# Fitting a Helical Minibinder to an Importin Surface

A binding site made of exposed helices poses a problem of mixed chemistry. Its aromatic and aliphatic side chains can be sheltered from water by a partner of matching shape, but the charges and backbone groups among them are costly to cover unless they receive new polar partners. The target here, an importin N-terminal domain-containing protein, presented such a surface to a helical minibinder of 73 residues. No binding measurements enter this account: every structure and every outcome was a computed prediction.

Target sequence: MAAVLLRRLLSSSFEEVYPSLAIDMQTAIKTELLAGIQSEGSSNIRKKVCDIAAELARNLIDDDGNNQWPEILKFLFDSVNSQDVNLREAALHIFWNFPGIFGNQQQHYLEVIKRMLVQCMQDQENPQVSVLKG

Starting binder sequence: EEEDEDEWLERELYKLGKILIDNEELDPKVIEEAEKKVEEYEKKAEERGGSKKIEFIIKALQAFLKFLKLLFA

The two are predicted to dock like this:
Amino acid sequence: MAAVLLRRLLSSSFEEVYPSLAIDMQTAIKTELLAGIQSEGSSNIRKKVCDIAAELARNLIDDDGNNQWPEILKFLFDSVNSQDVNLREAALHIFWNFPGIFGNQQQHYLEVIKRMLVQCMQDQENPQVSVLKG
Amino acid sequence: EEEDEDEWLERELYKLGKILIDNEELDPKVIEEAEKKVEEYEKKAEERGGSKKIEFIIKALQAFLKFLKLLFA
Repeated sequence: MAAVLLRRLLSSSFEEVYPSLAIDMQTAIKTELLAGIQSEGSSNIRKKVCDIAAELARNLIDDDGNNQWPEILKFLFDSVNSQDVNLREAALHIFWNFPGIFGNQQQHYLEVIKRMLVQCMQDQENPQVSVLKG
Repeated sequence: EEEDEDEWLERELYKLGKILIDNEELDPKVIEEAEKKVEEYEKKAEERGGSKKIEFIIKALQAFLKFLKLLFA
């Protein structure tokens, strides 16, 4: 629901709309995107929400390279280690869209990213884990 | 009988992933060479109608290589 509206806003007028929102609304959008990824049952819709989340994260890396959305980094870490294959796929999808999501902290997250790659390769050896493209 | 092309591609992709994961001294040359190999394997997978497994591994490697370029650029 909220993710569909946010996708329209973010894809057409992000620079004018999101920064002008009240801080409470900005926080709600961040929270609802991550919650939506976790609750969405449709793989196609979940991937679209992941695309929106990645695009917002791209715009929240400031001029100094700081990521102003640390919760998405924690989400990626938790999701890669999750028992839920849908969350593991979502984490990879976000990373595929925006490998620079860690900003200036890339060296700090190098081992986490290596773990993502290892997990990805192990998931492909287990046929119950698949990537659905929509 | 020849080896399955998907099985060969999978082994080559896993070897490349292991090199990238294990090599703490990655430099721009190693990253660039890995990119060229992944691109070559992507073309081979497309020619064979590659499996979703191969496509997934290729995309993961491409994303990791982009990350490494940002890290060591």

A script chose the substitutions, and each candidate was compared with the best design up to that point, called the parent. All substitutions were in the binder, and every residue numbered 85 or higher belongs to the target.

## The face formed by helices 1 and 3

The first candidate combined Tyr14 to Ile in helix 1 with Lys53 to Leu and Phe64 to Trp in helix 3. Tyr14 and Lys53 had rested against target Met121 and Gln124, respectively, and hydrogen-bonded to their backbones, while Phe64 had lain against Ile113, Lys114 and Leu117. Applied to the starting design, the set was predicted to disfavor binding and was dropped. The binder could no longer be placed reliably on the target, so neither lost hydrogen bonds nor crowding by the larger ring could be established as the cause.

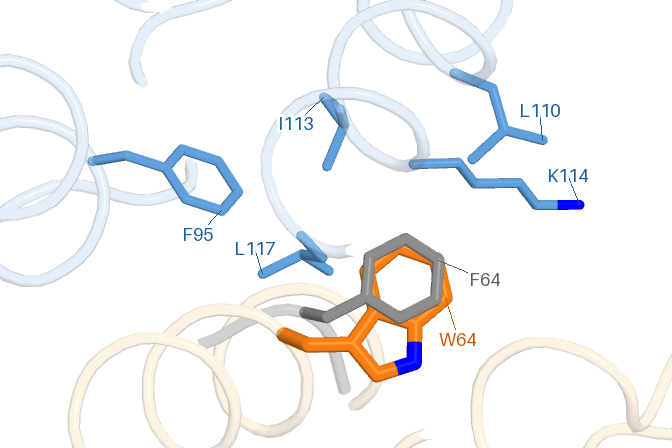
Binder Phe64 to Trp, with the old side chain in gray, the new one in orange, and target Phe95, Leu110, Ile113, Lys114 and Leu117 in blue. Dashes in these pictures mark polar contacts in a single prediction; the discussion ignores those that don't recur across predictions.

## Helix 3 beside target Trp96

The next substitution was Lys59 to Leu, at a position that had touched only target Trp96. The predicted outcome was an improvement in binding, and this candidate became the parent. Leucine kept that contact and added Leu92 and His93. Nearby, binder Phe56 reached Arg88 and Glu89, and binder Gln62 hydrogen-bonded to Trp96. An uncharged side chain probably suited this largely nonpolar patch better than one ending in an ammonium group.

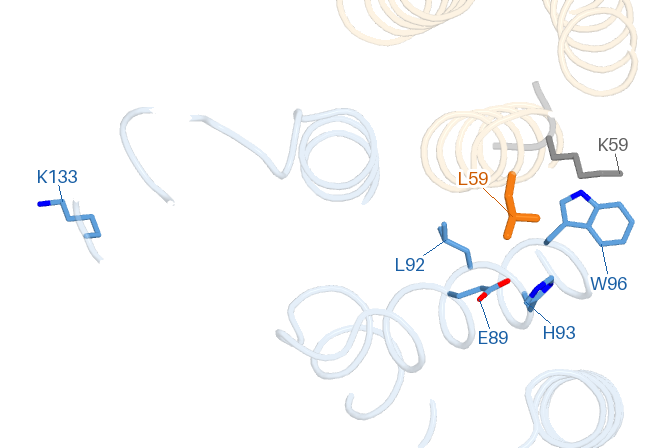
Binder Lys59 to Leu, with target Glu89, Leu92, His93 and Trp96.

Two turns along the helix, Lys66 to Arg replaced a residue lying against target Trp96 and Pro99. The variant was modelled as a stronger binder and was carried forward. Arginine preserved both contacts and added a hydrogen bond to the backbone of Trp96. Its broad guanidinium group was probably better placed than the lysine amine to reach the carbonyl oxygen.

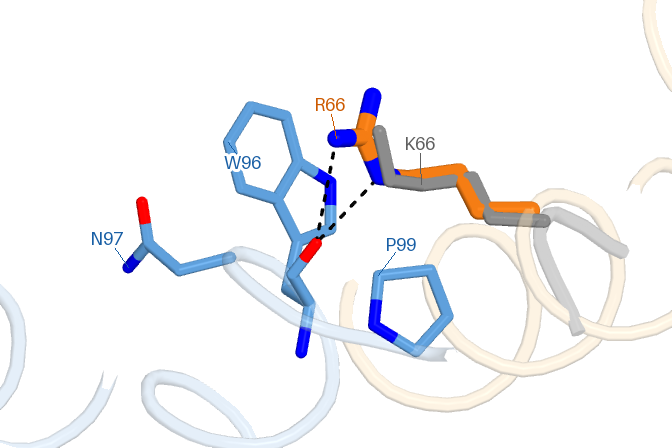
Binder Lys66 to Arg, with target Trp96, Asn97 and Pro99.

## The region around target Glu89 and Asp123

Ile21 to Gln, Phe56 to Lys and Arg66 to Ile came together. Ile21, in helix 1, had contacted target Lys114 and Leu117; Phe56, in helix 3, had nestled among Arg88, Glu89, Leu92, Cys120 and Asp123; and Arg66 had engaged Trp96 and Pro99. The combination was predicted to disfavor binding strongly, and the parent stood.

Lys56 formed a salt bridge with Glu89 but gave up the ring's broad packing. Ile66 retained only Pro99, Gln21 kept a backbone hydrogen bond to Lys114 without packing against it, and binder Leu59 lost Leu92 and His93. The ion pair and the contacts gained elsewhere apparently could not repay these losses, although no single substitution could be blamed.

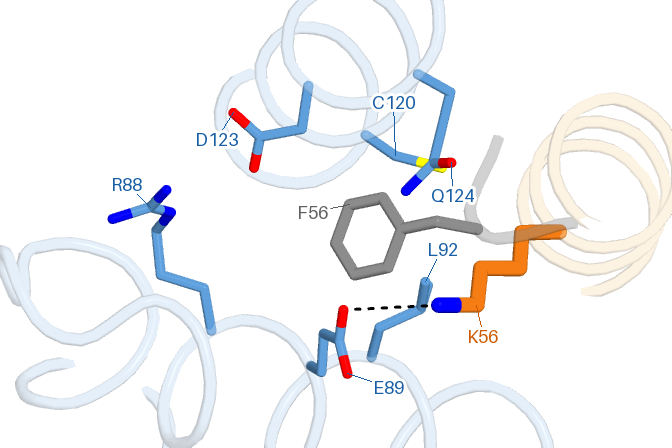
Binder Phe56 to Lys, with target Arg88, Glu89, Leu92, Cys120 and Asp123.

The binder next received Glu10 to Lys and Tyr14 to Arg in helix 1, with Lys52 to Arg in helix 3. Of the old residues, only Tyr14 had made a persistent contact, with target Met121. Predicted binding improved, and all three were kept.

Lys10 and Arg14 both formed salt bridges with Asp123, and Arg14 also lay against Met121 and hydrogen-bonded to its backbone. Arg52 touched Val85, hydrogen-bonded to Asn86 and paired with Glu89. Together they seemed to complement the target's acidic groups, this time with the Phe56 ring still in place.

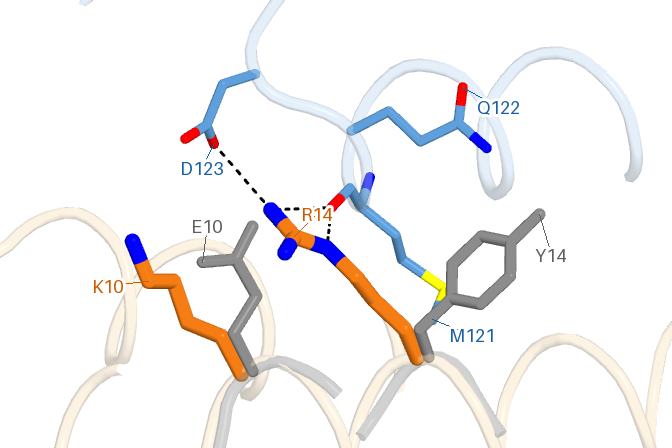
Binder Tyr14 to Arg and Glu10 to Lys, with target Met121, Gln122 and Asp123.

## The middle of helix 3

Ala60 to Gly was paired with Gln62 to Met. Ala60 had sat against target Leu92 and Cys120, whereas Gln62 by then only grazed Trp96. This variant was computed to be a much weaker binder and was discarded. Gly60 made only faint contacts, Met62 remained marginal, and binder Ile21 lost its packing against Lys114. Glycine was the likelier cause, since it removes a packed methyl group and tends to destabilize helices, but it was not tested alone.

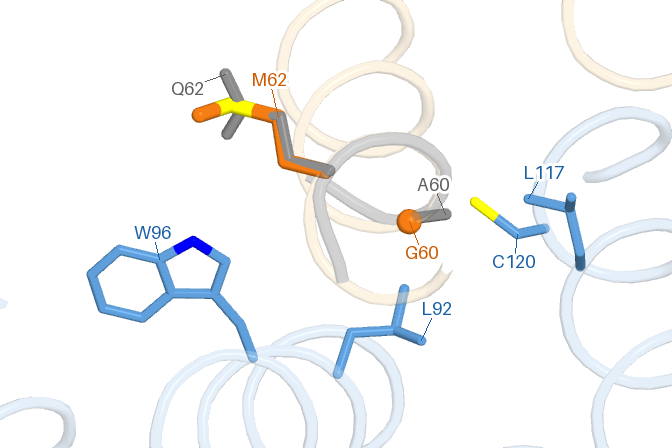
Binder Ala60 to Gly and Gln62 to Met, with target Leu92, Trp96, Leu117 and Cys120.

Phe64 to His and Leu71 to Val altered the ring lying against target Ile113, Lys114 and Leu117 and the leucine touching Gln106. Applied to the parent, they strongly disfavored predicted binding and were not retained. No dependable arrangement of the complex emerged, so contacts offered no explanation. On general grounds, a polar imidazole may have suited the hydrophobic patch poorly, and valine may have lacked reach.

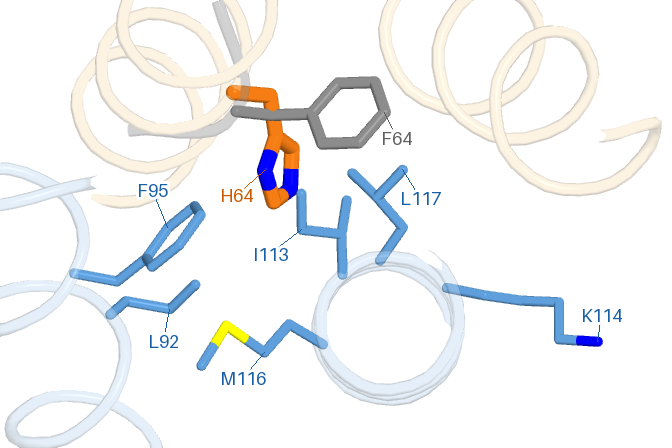
Binder Phe64 to His, with target Phe95, Ile113, Lys114 and Leu117.

Another candidate joined Leu59 to Phe with Phe64 to Met. Leu59 had covered target Leu92, His93 and Trp96, and Phe64 still occupied its patch beside Ile113. The result was a steep decline in predicted binding, leaving the parent unchanged. Phe59 met the same partners as leucine, but Met64 held only Leu117, and binder Arg52 lost Val85 and Asn86. Methionine may have filled the space less well than the ring, or extra bulk at position 59 may have shifted the helix.

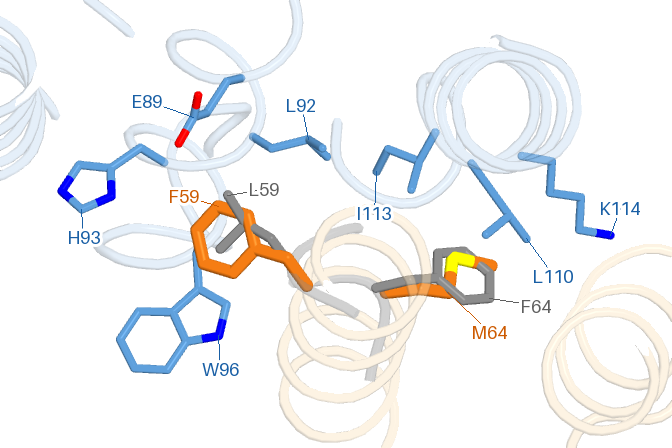
Binder Leu59 to Phe and Phe64 to Met, with target Leu92, His93, Trp96, Ile113 and Lys114.

## Along the target helix from Lys114 to Met121

Gly17 to Ala and Ile21 to Val in helix 1 accompanied Leu70 to Val in helix 3. Gly17 had scarcely reached target Leu117 and Met121, Ile21 had contacted Lys114 and Leu117, and Leu70 had brushed Pro99, Gly100 and Gln106. The set was predicted to favor binding and gave the new parent.

Ala17 now fitted against Leu117 and Met121, Val21 exchanged Leu117 for Val118, and Val70 settled against Pro99. Binder Leu71 also gained Gln107. The alanine methyl group plausibly filled a gap and steadied helix 1, although the credit belonged to the set as a whole.

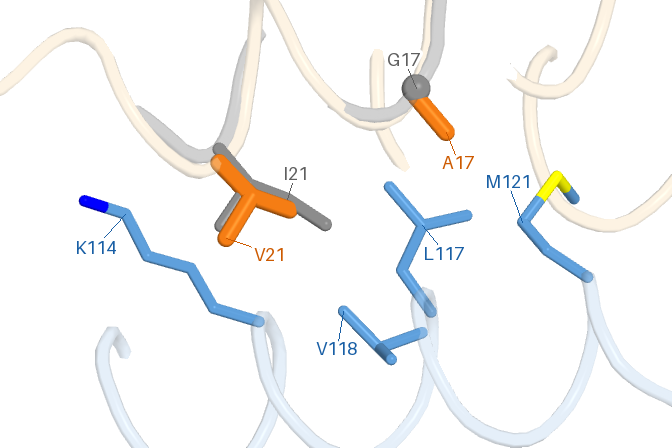
Binder Ile21 to Val and Gly17 to Ala, with target Lys114, Leu117, Val118 and Met121.

The next substitutions were Asp27 to Ser, at a loop position without lasting target contact, and Ile57 to Met, where helix 3 met target Met121. Modelled binding improved, and both were carried forward. Ser27 stayed unengaged and Met57 kept the same partner, so their own contacts did not explain the gain. Elsewhere, binder Lys53 gained a hydrogen bond to the Cys120 backbone, and the salt bridge from Lys10 to Asp123, which had lapsed, returned. Flexible methionine may have let its neighbors settle more favorably.

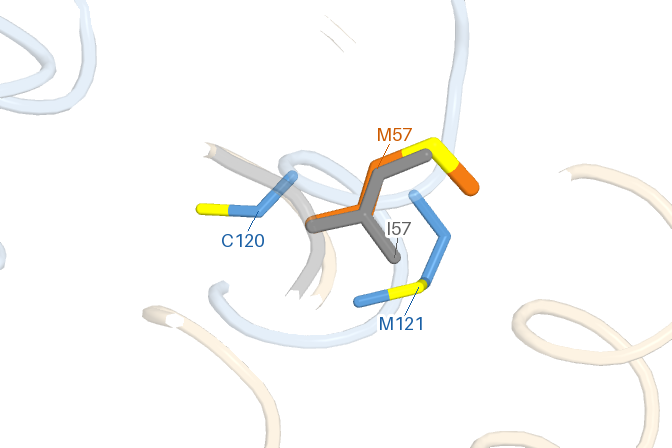
Binder Ile57 to Met, with target Cys120 and Met121.

## The flanks of helix 3

Leu59 to Met revisited the position facing target Leu92, His93 and Trp96. The variant was predicted to be about as effective a binder as the parent, which kept its leucine. Methionine touched the same residues, suggesting that either medium-sized nonpolar chain could serve here.

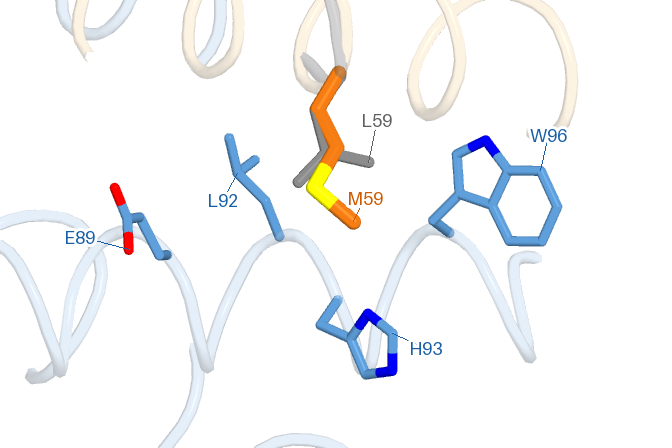
Binder Leu59 to Met, with target Glu89, Leu92, His93 and Trp96.

On the other flank, Leu61 to Ile changed a residue resting against target Leu117 and Met121. The substitution was essentially neutral for computed binding and was not adopted. Isoleucine kept Met121 but lost Leu117, and the salt bridge from binder Lys10 to Asp123 disappeared. Neither interaction therefore seemed decisive.

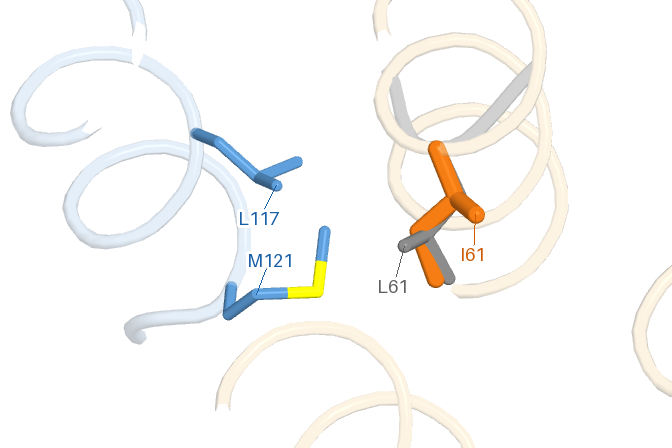
Binder Leu61 to Ile, with target Leu117 and Met121.

Leu61 to Ile, at that same site beside target Leu117 and Met121, was then combined with Glu24 to Thr, at a loop position with no regular target partner. The predicted outcome was no appreciable change, and the parent remained. Thr24 found no partner either, Ile61 again lost Leu117, and binder Leu71 lost Gln107. The interface appeared to tolerate small losses at its edges.

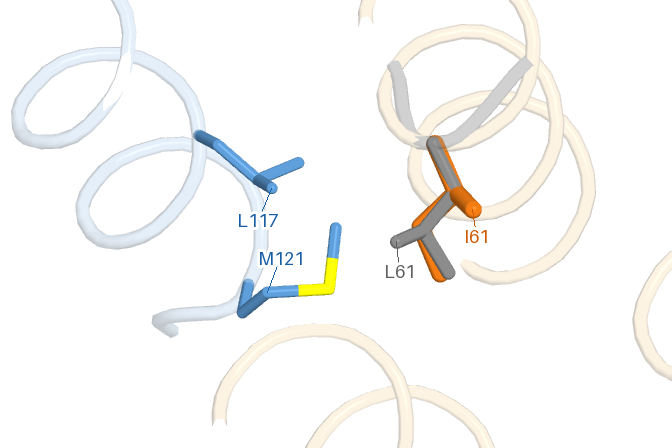
Binder Leu61 to Ile, shown beside target Leu117 and Met121.

Gln62 to Glu placed a negative charge where the parent had only skimmed target Trp96. This candidate was expected to bind about equally well, and glutamine stayed. Glutamate formed a hydrogen bond to Trp96, but the cost of partly removing water from a carboxylate may have offset it.

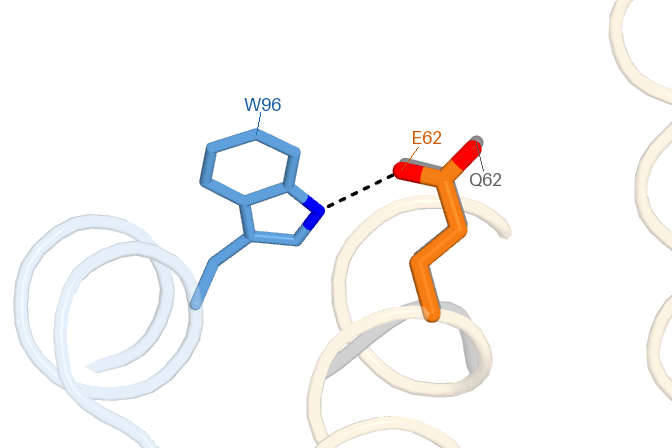
Binder Gln62 to Glu, with target Trp96.

## The target backbone from Cys120 to Gln124

Arg14 to Lys replaced the helix 1 residue that lay against target Met121 and hydrogen-bonded to its backbone. Applied to the parent, it was roughly neutral for predicted binding, so arginine was retained. Lysine kept the packing without the hydrogen bond, and binder Lys10 lost its salt bridge to Asp123. A long, positively charged side chain may have mattered more here than that particular bond.

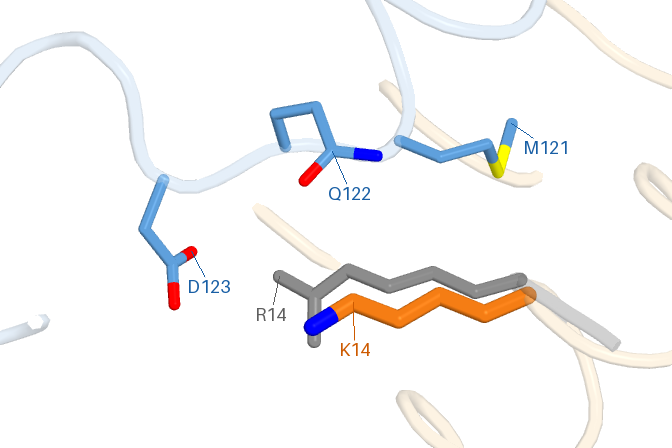
Binder Arg14 to Lys, with target Met121, Gln122 and Asp123.

The binder then received Glu24 to Thr, Glu33 to Lys and Lys53 to Gln. Neither Glu24 in the loop nor Glu33 in helix 2 had engaged the target consistently, whereas Lys53 had touched Asp123 and hydrogen-bonded to the backbones of Cys120 and Gln122. Predicted binding was about unchanged, and the set was not kept. Gln53 stayed against Asp123 without those bonds, while binder Phe56 gained Gln124. The bonds may have been worth little in competition with water, or the new contact may have compensated.

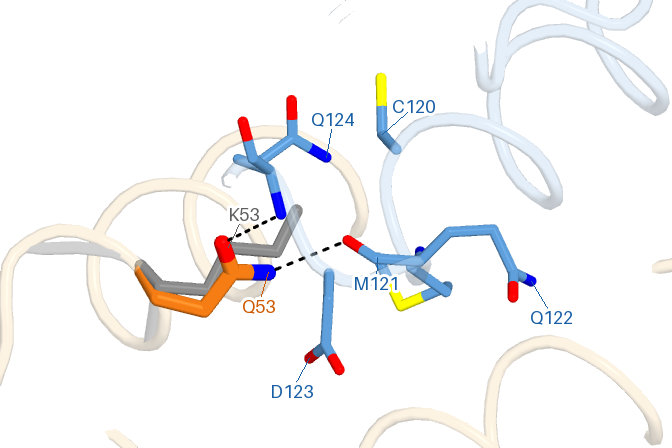
Binder Lys53 to Gln, with target Cys120, Gln122, Asp123 and Gln124.

Met57 to Trp was combined with Arg66 to Met. Met57 had touched target Met121, and Arg66 had lain across Trp96 and Pro99 while bonding to the Trp96 backbone. The variant was modelled as a far weaker binder and was rejected.

Trp57 kept Met121 and hydrogen-bonded to the Cys120 backbone, a bond that binder Lys53 lost. Met66 retained only Pro99 and binder Leu59 lost His93, although Phe67 and Val70 gained contacts. Losing the hold on Trp96 was a plausible cause, as with Ile66 earlier, but the bulky tryptophan could also have displaced the helix.

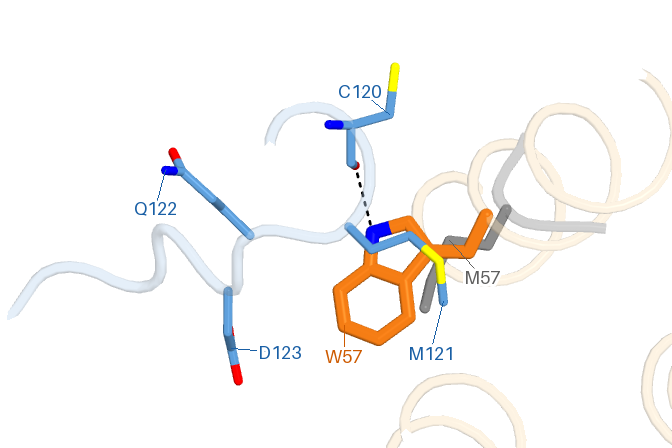
Binder Met57 to Trp, with target Cys120, Met121, Gln122 and Asp123.

## The whole interface

The best design was the parent established by Asp27 to Ser and Ile57 to Met, and it was predicted to bind far better than the start. It also carried the substituted residues Lys10, Arg14, Ala17, Val21, Arg52, Leu59, Arg66 and Val70.

Final binder sequence: EEEDEDEWLKRELRKLAKILVDNEELSPKVIEEAEKKVEEYEKKAEERGGSRKIEFMILALQAFLRFLKVLFA

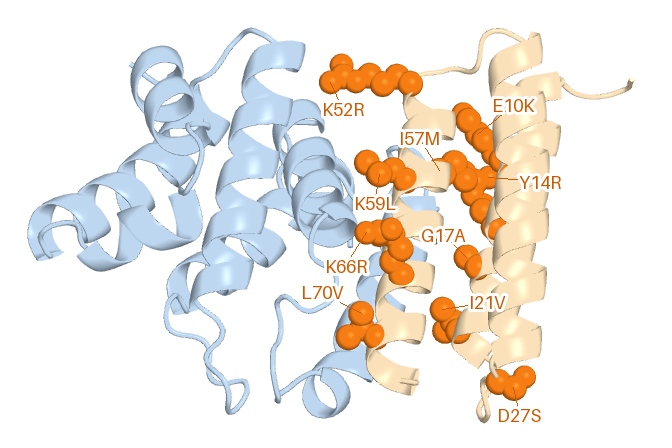
The final complex, with the target in pale blue, the binder in pale orange, and side chains that differ from the start as orange spheres.

For this target, the predictions favored a continuous hydrophobic face on binder helix 3. Phe56 lay by target Leu92 and Cys120, Phe64 by Ile113 and Leu117, and the unvaried Phe67 by Phe95, Phe102 and Leu110, with small Ala60 and Ala63 between them. Leucine or methionine suited position 59, and leucine or isoleucine suited position 61. Ala17, Val21, Met57, Val70 and Leu71 extended the nonpolar surface.

Around that face, the predictions favored long, positively charged side chains: arginine at 66 for the target's Trp96 backbone, arginine at 52 for Asn86 and Glu89, and lysine at 10 with arginine or lysine at 14 near Met121 and Asp123. Positions 53 and 62 tolerated the polar alternatives tried, and gaining or losing a hydrogen bond there mattered little.

The predictions disfavored candidates that replaced Phe64, put a charge at 56, reduced Ala60 to glycine, exchanged Arg66 for a nonpolar residue, or placed a large ring at 57 or 59. Each of these warnings came from combined substitutions, so their separate costs remained uncertain. Taken together, the results favored keeping the aromatic core closely fitted and placing complementary charge at its rim.